The target is the type II toxin-antitoxin system ParD family antitoxin from Limnospira.

Target sequence: MNLSLTPEIEQRIAAQLNQGHYQSAHEVILAALELLDQRQQYLTELRQEIAIDATQIEQGQVIDGEQVFERILNRLHNFFSTR

Starting minibinder: SIWNHVAKLDDALHPIQDKLEAAKKSGGSPEELKELKRAAKHYHEQADDFSDIVKEYMPDPGKLLRVLTLLKKAFEILIDEAD

Every structure and binding outcome described here was predicted by computer, and none was measured.

## Variant 1: D10S+H14E+K55L

In the binder's first helix, D10 touched target I72 and formed a salt bridge with target R75, against which H14 also rested. K55, in helix 2, had no consistent contact. The variant was predicted to diminish binding relative to the starting design. It could not be placed reliably on the target, so no contacts were available to explain the result.

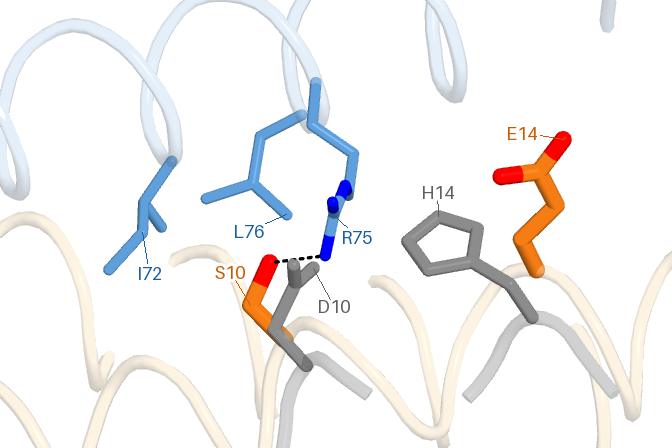
D10S and H14E near target I72, R75 and L76, with old side chains gray, new ones orange and target residues blue. Throughout, dashed lines are the polar contacts of just the one model drawn; the text follows the consensus of the predictions, so the two can differ.

## Variant 2: W3L+L70F+L78Y

Binder W3 lay against target G65, V68 and F69. In helix 3, L70 met target L76 and F80, and L78 met target F79. These edits were expected to hurt binding, and the modelled arrangement was uncertain. Losing the broad tryptophan ring or crowding helix 3 with aromatics could each have been responsible.

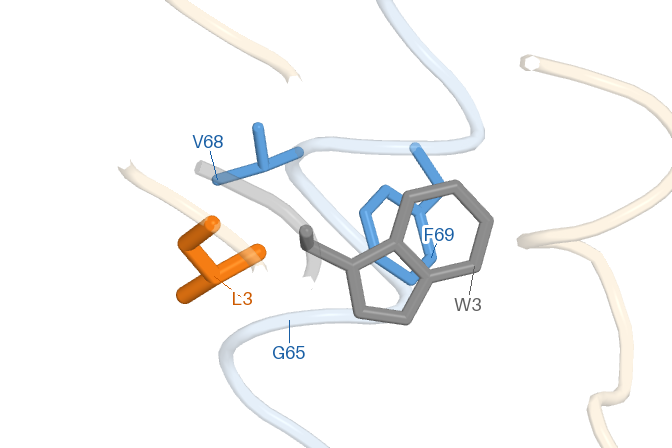
W3L beside target G65, V68 and F69.

## Variant 3: I2D+K73A+A74V

Binder I2 nestled among target L46, E49, I50 and D53, with a backbone hydrogen bond to the last. In helix 3, K73 touched target F80 and A74 touched target F79. Binding was predicted to diminish sharply, and no dependable complex emerged. An aspartate would plausibly suit neither the hydrophobic nor the acidic neighbors of position 2, although the other edits may have contributed.

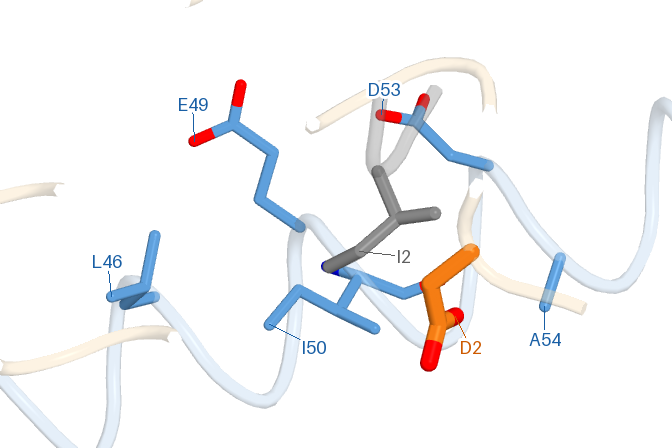
I2D among target L46, E49, I50, D53 and A54.

## Variant 4: W3M+D10V+A74L

These edits replaced the binder's tryptophan over target G65, V68 and F69, its aspartate by target I72 and R75, and its alanine against target F79. The combination was expected to hurt binding, leaving the starting design as the current lead. Without a trustworthy placement, the cause remained open, but this was another setback that involved losing the ring at position 3 and another that involved enlarging position 74.

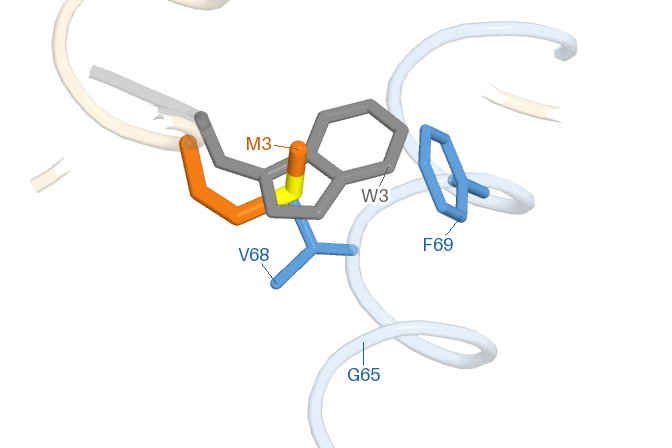
W3M beside target G65, V68 and F69.

## Variant 5: H5R+Q17N+Y57L

In helix 1 of the binder, H5 touched target L46 and E49, and Q17 touched target F79. Y57, in helix 2, leaned on target R47 and I50. The variant was predicted to boost binding and became the current lead.

All three positions kept their neighbors, while R5 added a salt bridge to target E49 and N17 a hydrogen bond to target R83. Elsewhere, binder E45 and E56 paired with target R39 and R47, respectively, and a few packing contacts shifted. Better polar pairing probably helped, though no edit was tested alone.

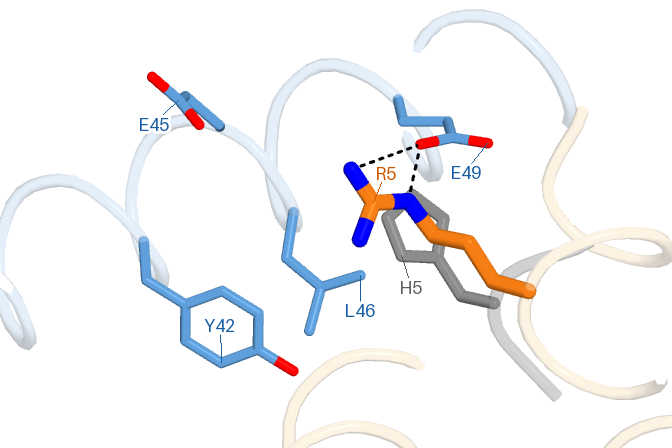
H5R near target Y42, E45, L46 and E49.

## Variant 6: Q46R+I53V

Both edits fell in binder helix 2, where Q46 only grazed target Y42 and I53 contacted target L46, R47 and I50. The pair was expected to help binding, and both were carried forward in the current lead.

R46 lay along target R39 and Y42, despite sharing the former's positive charge. The smaller V53 retained target L46 and R47. Binder R5 also gained a salt bridge to target E45, and V6 settled against target I72. Arginine can stack on aromatic rings and even on other arginines, which may have offset the repulsion. Valine may also have let the helices sit together more comfortably.

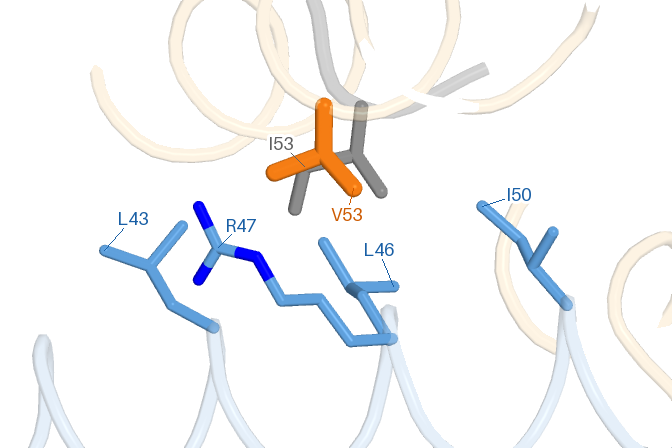
I53V facing target L43, L46, R47 and I50.

## Variant 7: A7E+N17L+V53F

Binder A7 made only glancing contact with target V68, R71 and I72. N17 touched target F79 and hydrogen-bonded to target R83, while V53 met target L46 and R47. The prediction was for greatly diminished binding.

E7 gained a salt bridge to target R71, but L17 lost the hydrogen bond. F53 left target R47 and reached toward R39, Y42 and L43, and binder R5 lost some packing. The bulky ring may have disturbed the fit despite finding more neighbors.

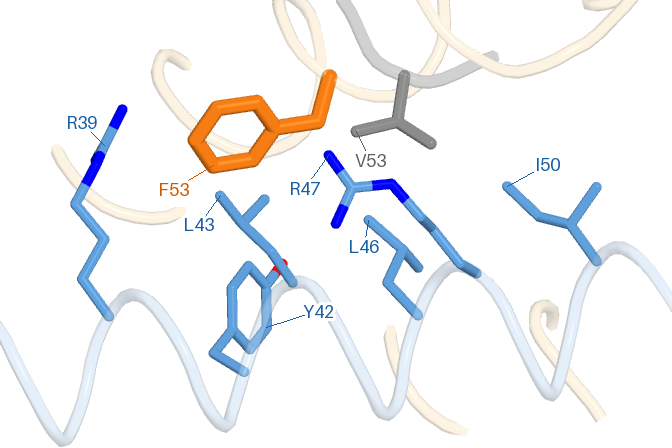
V53F among target R39, Y42, L43, L46, R47 and I50.

## Variant 8: H14E+F50L+V67L

Binder H14 rested on target R75, F50 on target L46, and V67, in helix 3, on target F69 and I72. Predicted binding was essentially unchanged, so the current lead stayed.

L50 additionally reached target I50, and L67 reached target L73. E14 formed no salt bridge with target R75 and merely brushed target F79, while binder R5 lost its pairing with target E45. Gains and losses may have cancelled.

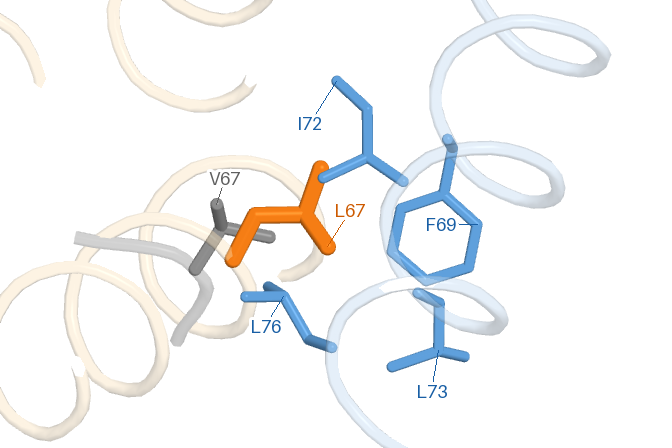
V67L beside target F69, I72, L73 and L76.

## Variant 9: F50W+E56G+A74N

Binder F50 contacted target L46, E56 formed a salt bridge with target R47, and A74 sat against target F79 and F80. This set was expected to hurt binding badly, and its position on the target was unresolved. Tryptophan may have been too large, glycine tends to destabilize helices, and asparagine put a bigger, polar group against two aromatic rings.

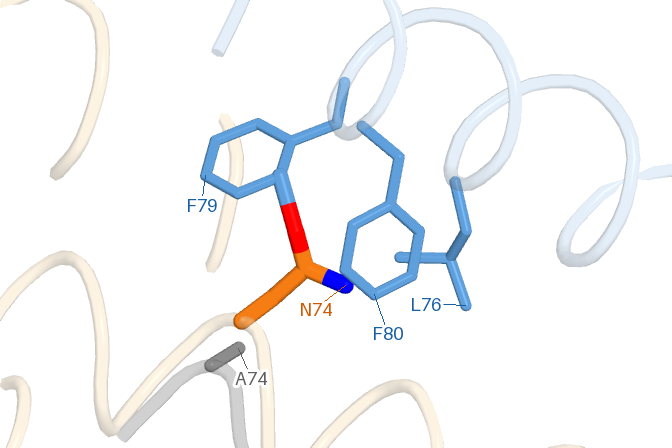
A74N near target L76, F79 and F80.

## Variant 10: I2N+H14E+R46F

Binder I2 touched target I50 and D53, H14 touched target R75, and R46 lay along target R39 and Y42. Binding was predicted to diminish steeply, with no reliable model of the complex. Since H14E had been tolerated in variant 8, suspicion fell on the other edits. Like aspartate earlier, asparagine removed a hydrophobic side chain from position 2.

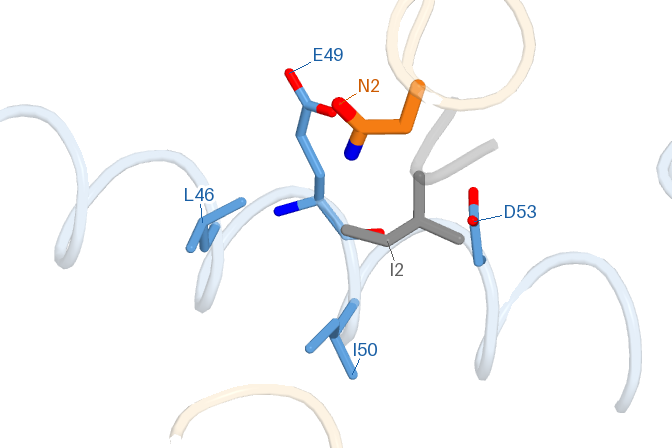
I2N near target L46, E49, I50 and D53, with the variant laid onto the earlier design's pose.

## Variant 11: D49I+R66Y+K73Y

Binder D49 formed a salt bridge with target R39 and touched target L43. In helix 3, R66 met target L73 and K73 met target F80. The edits were expected neither to help nor to hurt appreciably and were not kept.

I49 gave up the salt bridge but contacted target R39, Y42 and L43, perhaps compensating through hydrophobic packing. Both tyrosines kept their predecessors' partners, suggesting that these sites did not require a positive charge.

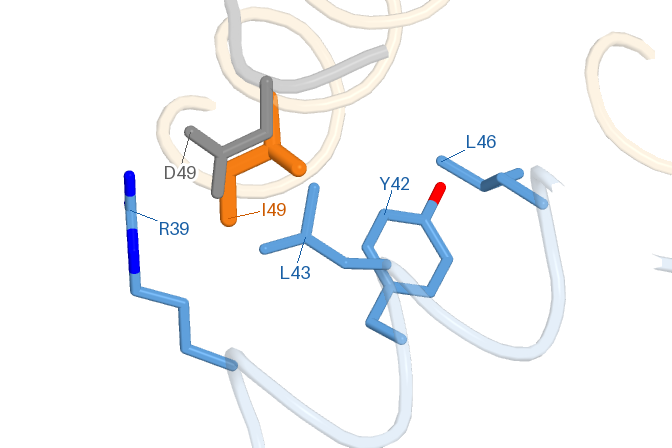
D49I facing target R39, Y42, L43 and L46.

## Variant 12: W3F+E56D

Binder W3 covered target G65, V68 and F69, and E56 paired with target R47. Binding was predicted to remain about level, and the current lead was retained.

F3 held the same patch and also touched target I63, while the shorter D56 had no lasting contact. That salt bridge therefore seemed dispensable here. Compared with the leucine and methionine variants, the result suggested that position 3 preferred a flat ring, which can lie close over a glycine.

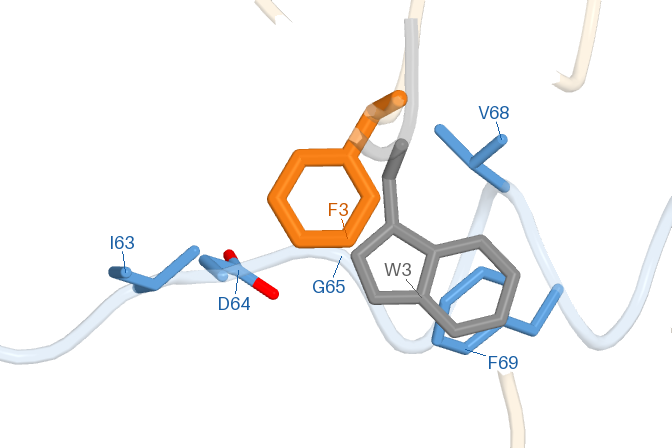
W3F near target I63, D64, G65, V68 and F69.

## Variant 13: L9I+D11E+R46F

Binder L9 skimmed target Y42, D11 formed a salt bridge with target R75, and R46 contacted target R39 and Y42. The variant was expected to hurt binding severely.

I9 made no stable contact, E11 lost the salt bridge, and F46 touched only target Y42. Even the conservative change from aspartate to glutamate apparently spoiled a charge pair, but its cost could not be separated from that of the other edits.

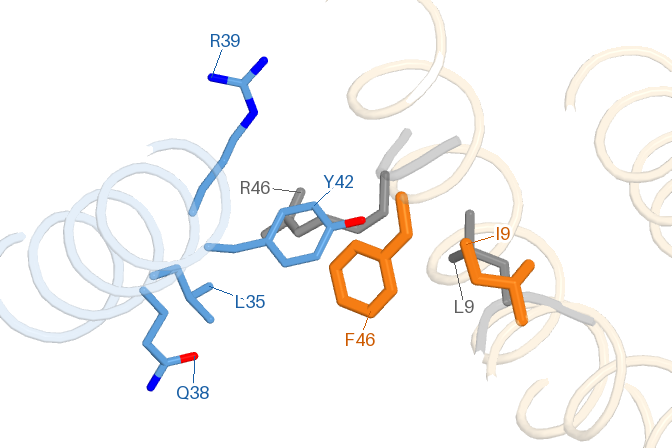
R46F and L9I near target L35, Q38, R39 and Y42.

## Variant 14: R46F+L71Q

Here the binder's arginine beside target R39 and Y42 was replaced along with L71, which touched target L76 from helix 3. Greatly diminished binding was predicted.

Q71 still reached target L76, though glutamine is a poorer chemical match for leucine. F46 had no persistent partner, and binder L13 lost target F79. The rigid phenyl ring seemed unable to reproduce the contacts of the long, flexible arginine.

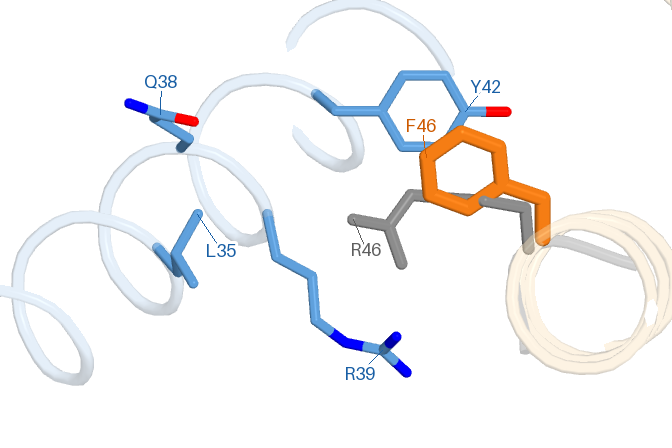
R46F near target L35, Q38, R39 and Y42.

## Variant 15: R46F+D49Q

Both binder residues contacted target R39, with R46 also touching target Y42, and D49 supplying a salt bridge and touching target L43. The pair was expected to hurt binding considerably.

F46 kept only target Y42, and Q49 kept its neighbors without the salt bridge. Variant 11 had tolerated losing that bridge, whereas every variant containing R46F fared far worse. This made R46F the likelier cause, although it never appeared alone.

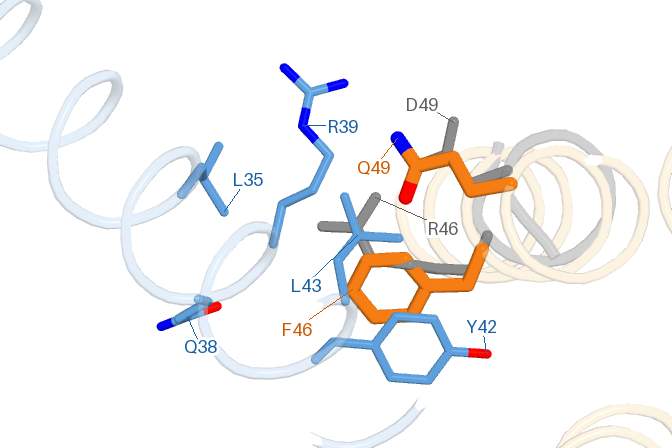
D49Q and R46F near target L35, Q38, R39, Y42 and L43.

## Variant 16: D10S+K34A+V67L

Binder D10 touched target I72 and paired with target R75. K34, in helix 2, had no regular contact, and V67 met target F69 and I72. The variant was predicted to boost binding and became the current lead.

S10 kept target I72 without the salt bridge, A34 stayed clear of the target, and L67 extended to target L73. Fuller hydrophobic packing and alanine's preference for helices may have contributed. However, D10S had appeared in an unfavorable variant and V67L in a neutral one, so the gain could not be assigned to one edit.

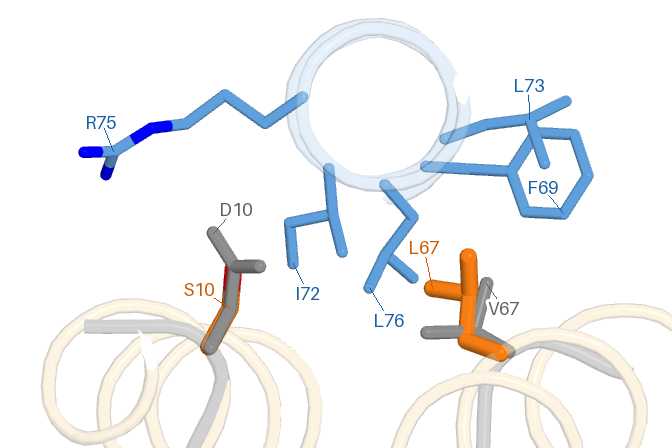
V67L and D10S near target F69, I72, L73, R75 and L76.

## The resulting design

Variant 16 was the best overall, carrying D10S+K34A+V67L on top of H5R+Q17N+Y57L and Q46R+I53V. Its interface was modelled with confidence, and its predicted binding was far better than that of the starting design.

Final sequence: SIWNRVAKLSDALHPINDKLEAAKKSGGSPEELAELKRAAKHYHERADDFSDVVKELMPDPGKLLRLLTLLKKAFEILIDEAD

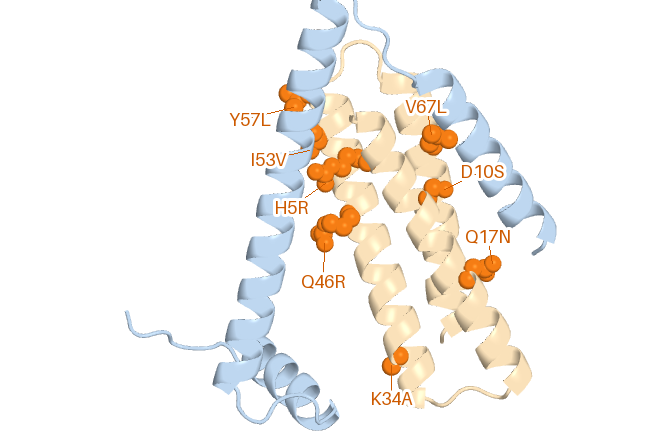
The whole final complex, with the target pale blue, the binder pale orange and side chains that differ from the start shown as orange spheres.

## What the predictions favored

The predictions favored hydrophobic coverage of two target stretches. Around target L46 and I50, this came from binder I2, F50, V53, L57 and M58. From target V68 to F80, it came chiefly from binder W3, V6, L13, L67, L70, L71, A74, I77 and L78. The preferred side chains appeared to be hydrophobic at position 2, aromatic at 3, small at 74, compact at 53 and leucine-sized at 67.

Around this core, the favored design placed binder R5 by target E45 and E49, D11 by target R75, and N17, E21 and E81 by target R83. It also kept binder R46 against target R39 and Y42 despite the like charge. Salt bridges from binder positions 10, 49 and 56 seemed expendable.

The predictions disfavored variants with a polar residue at binder position 2, a nonaromatic one at 3, phenylalanine at 46 or 53, tryptophan at 50, or anything larger than alanine at 74. Because edits always came in groups, each of these preferences remained an inference.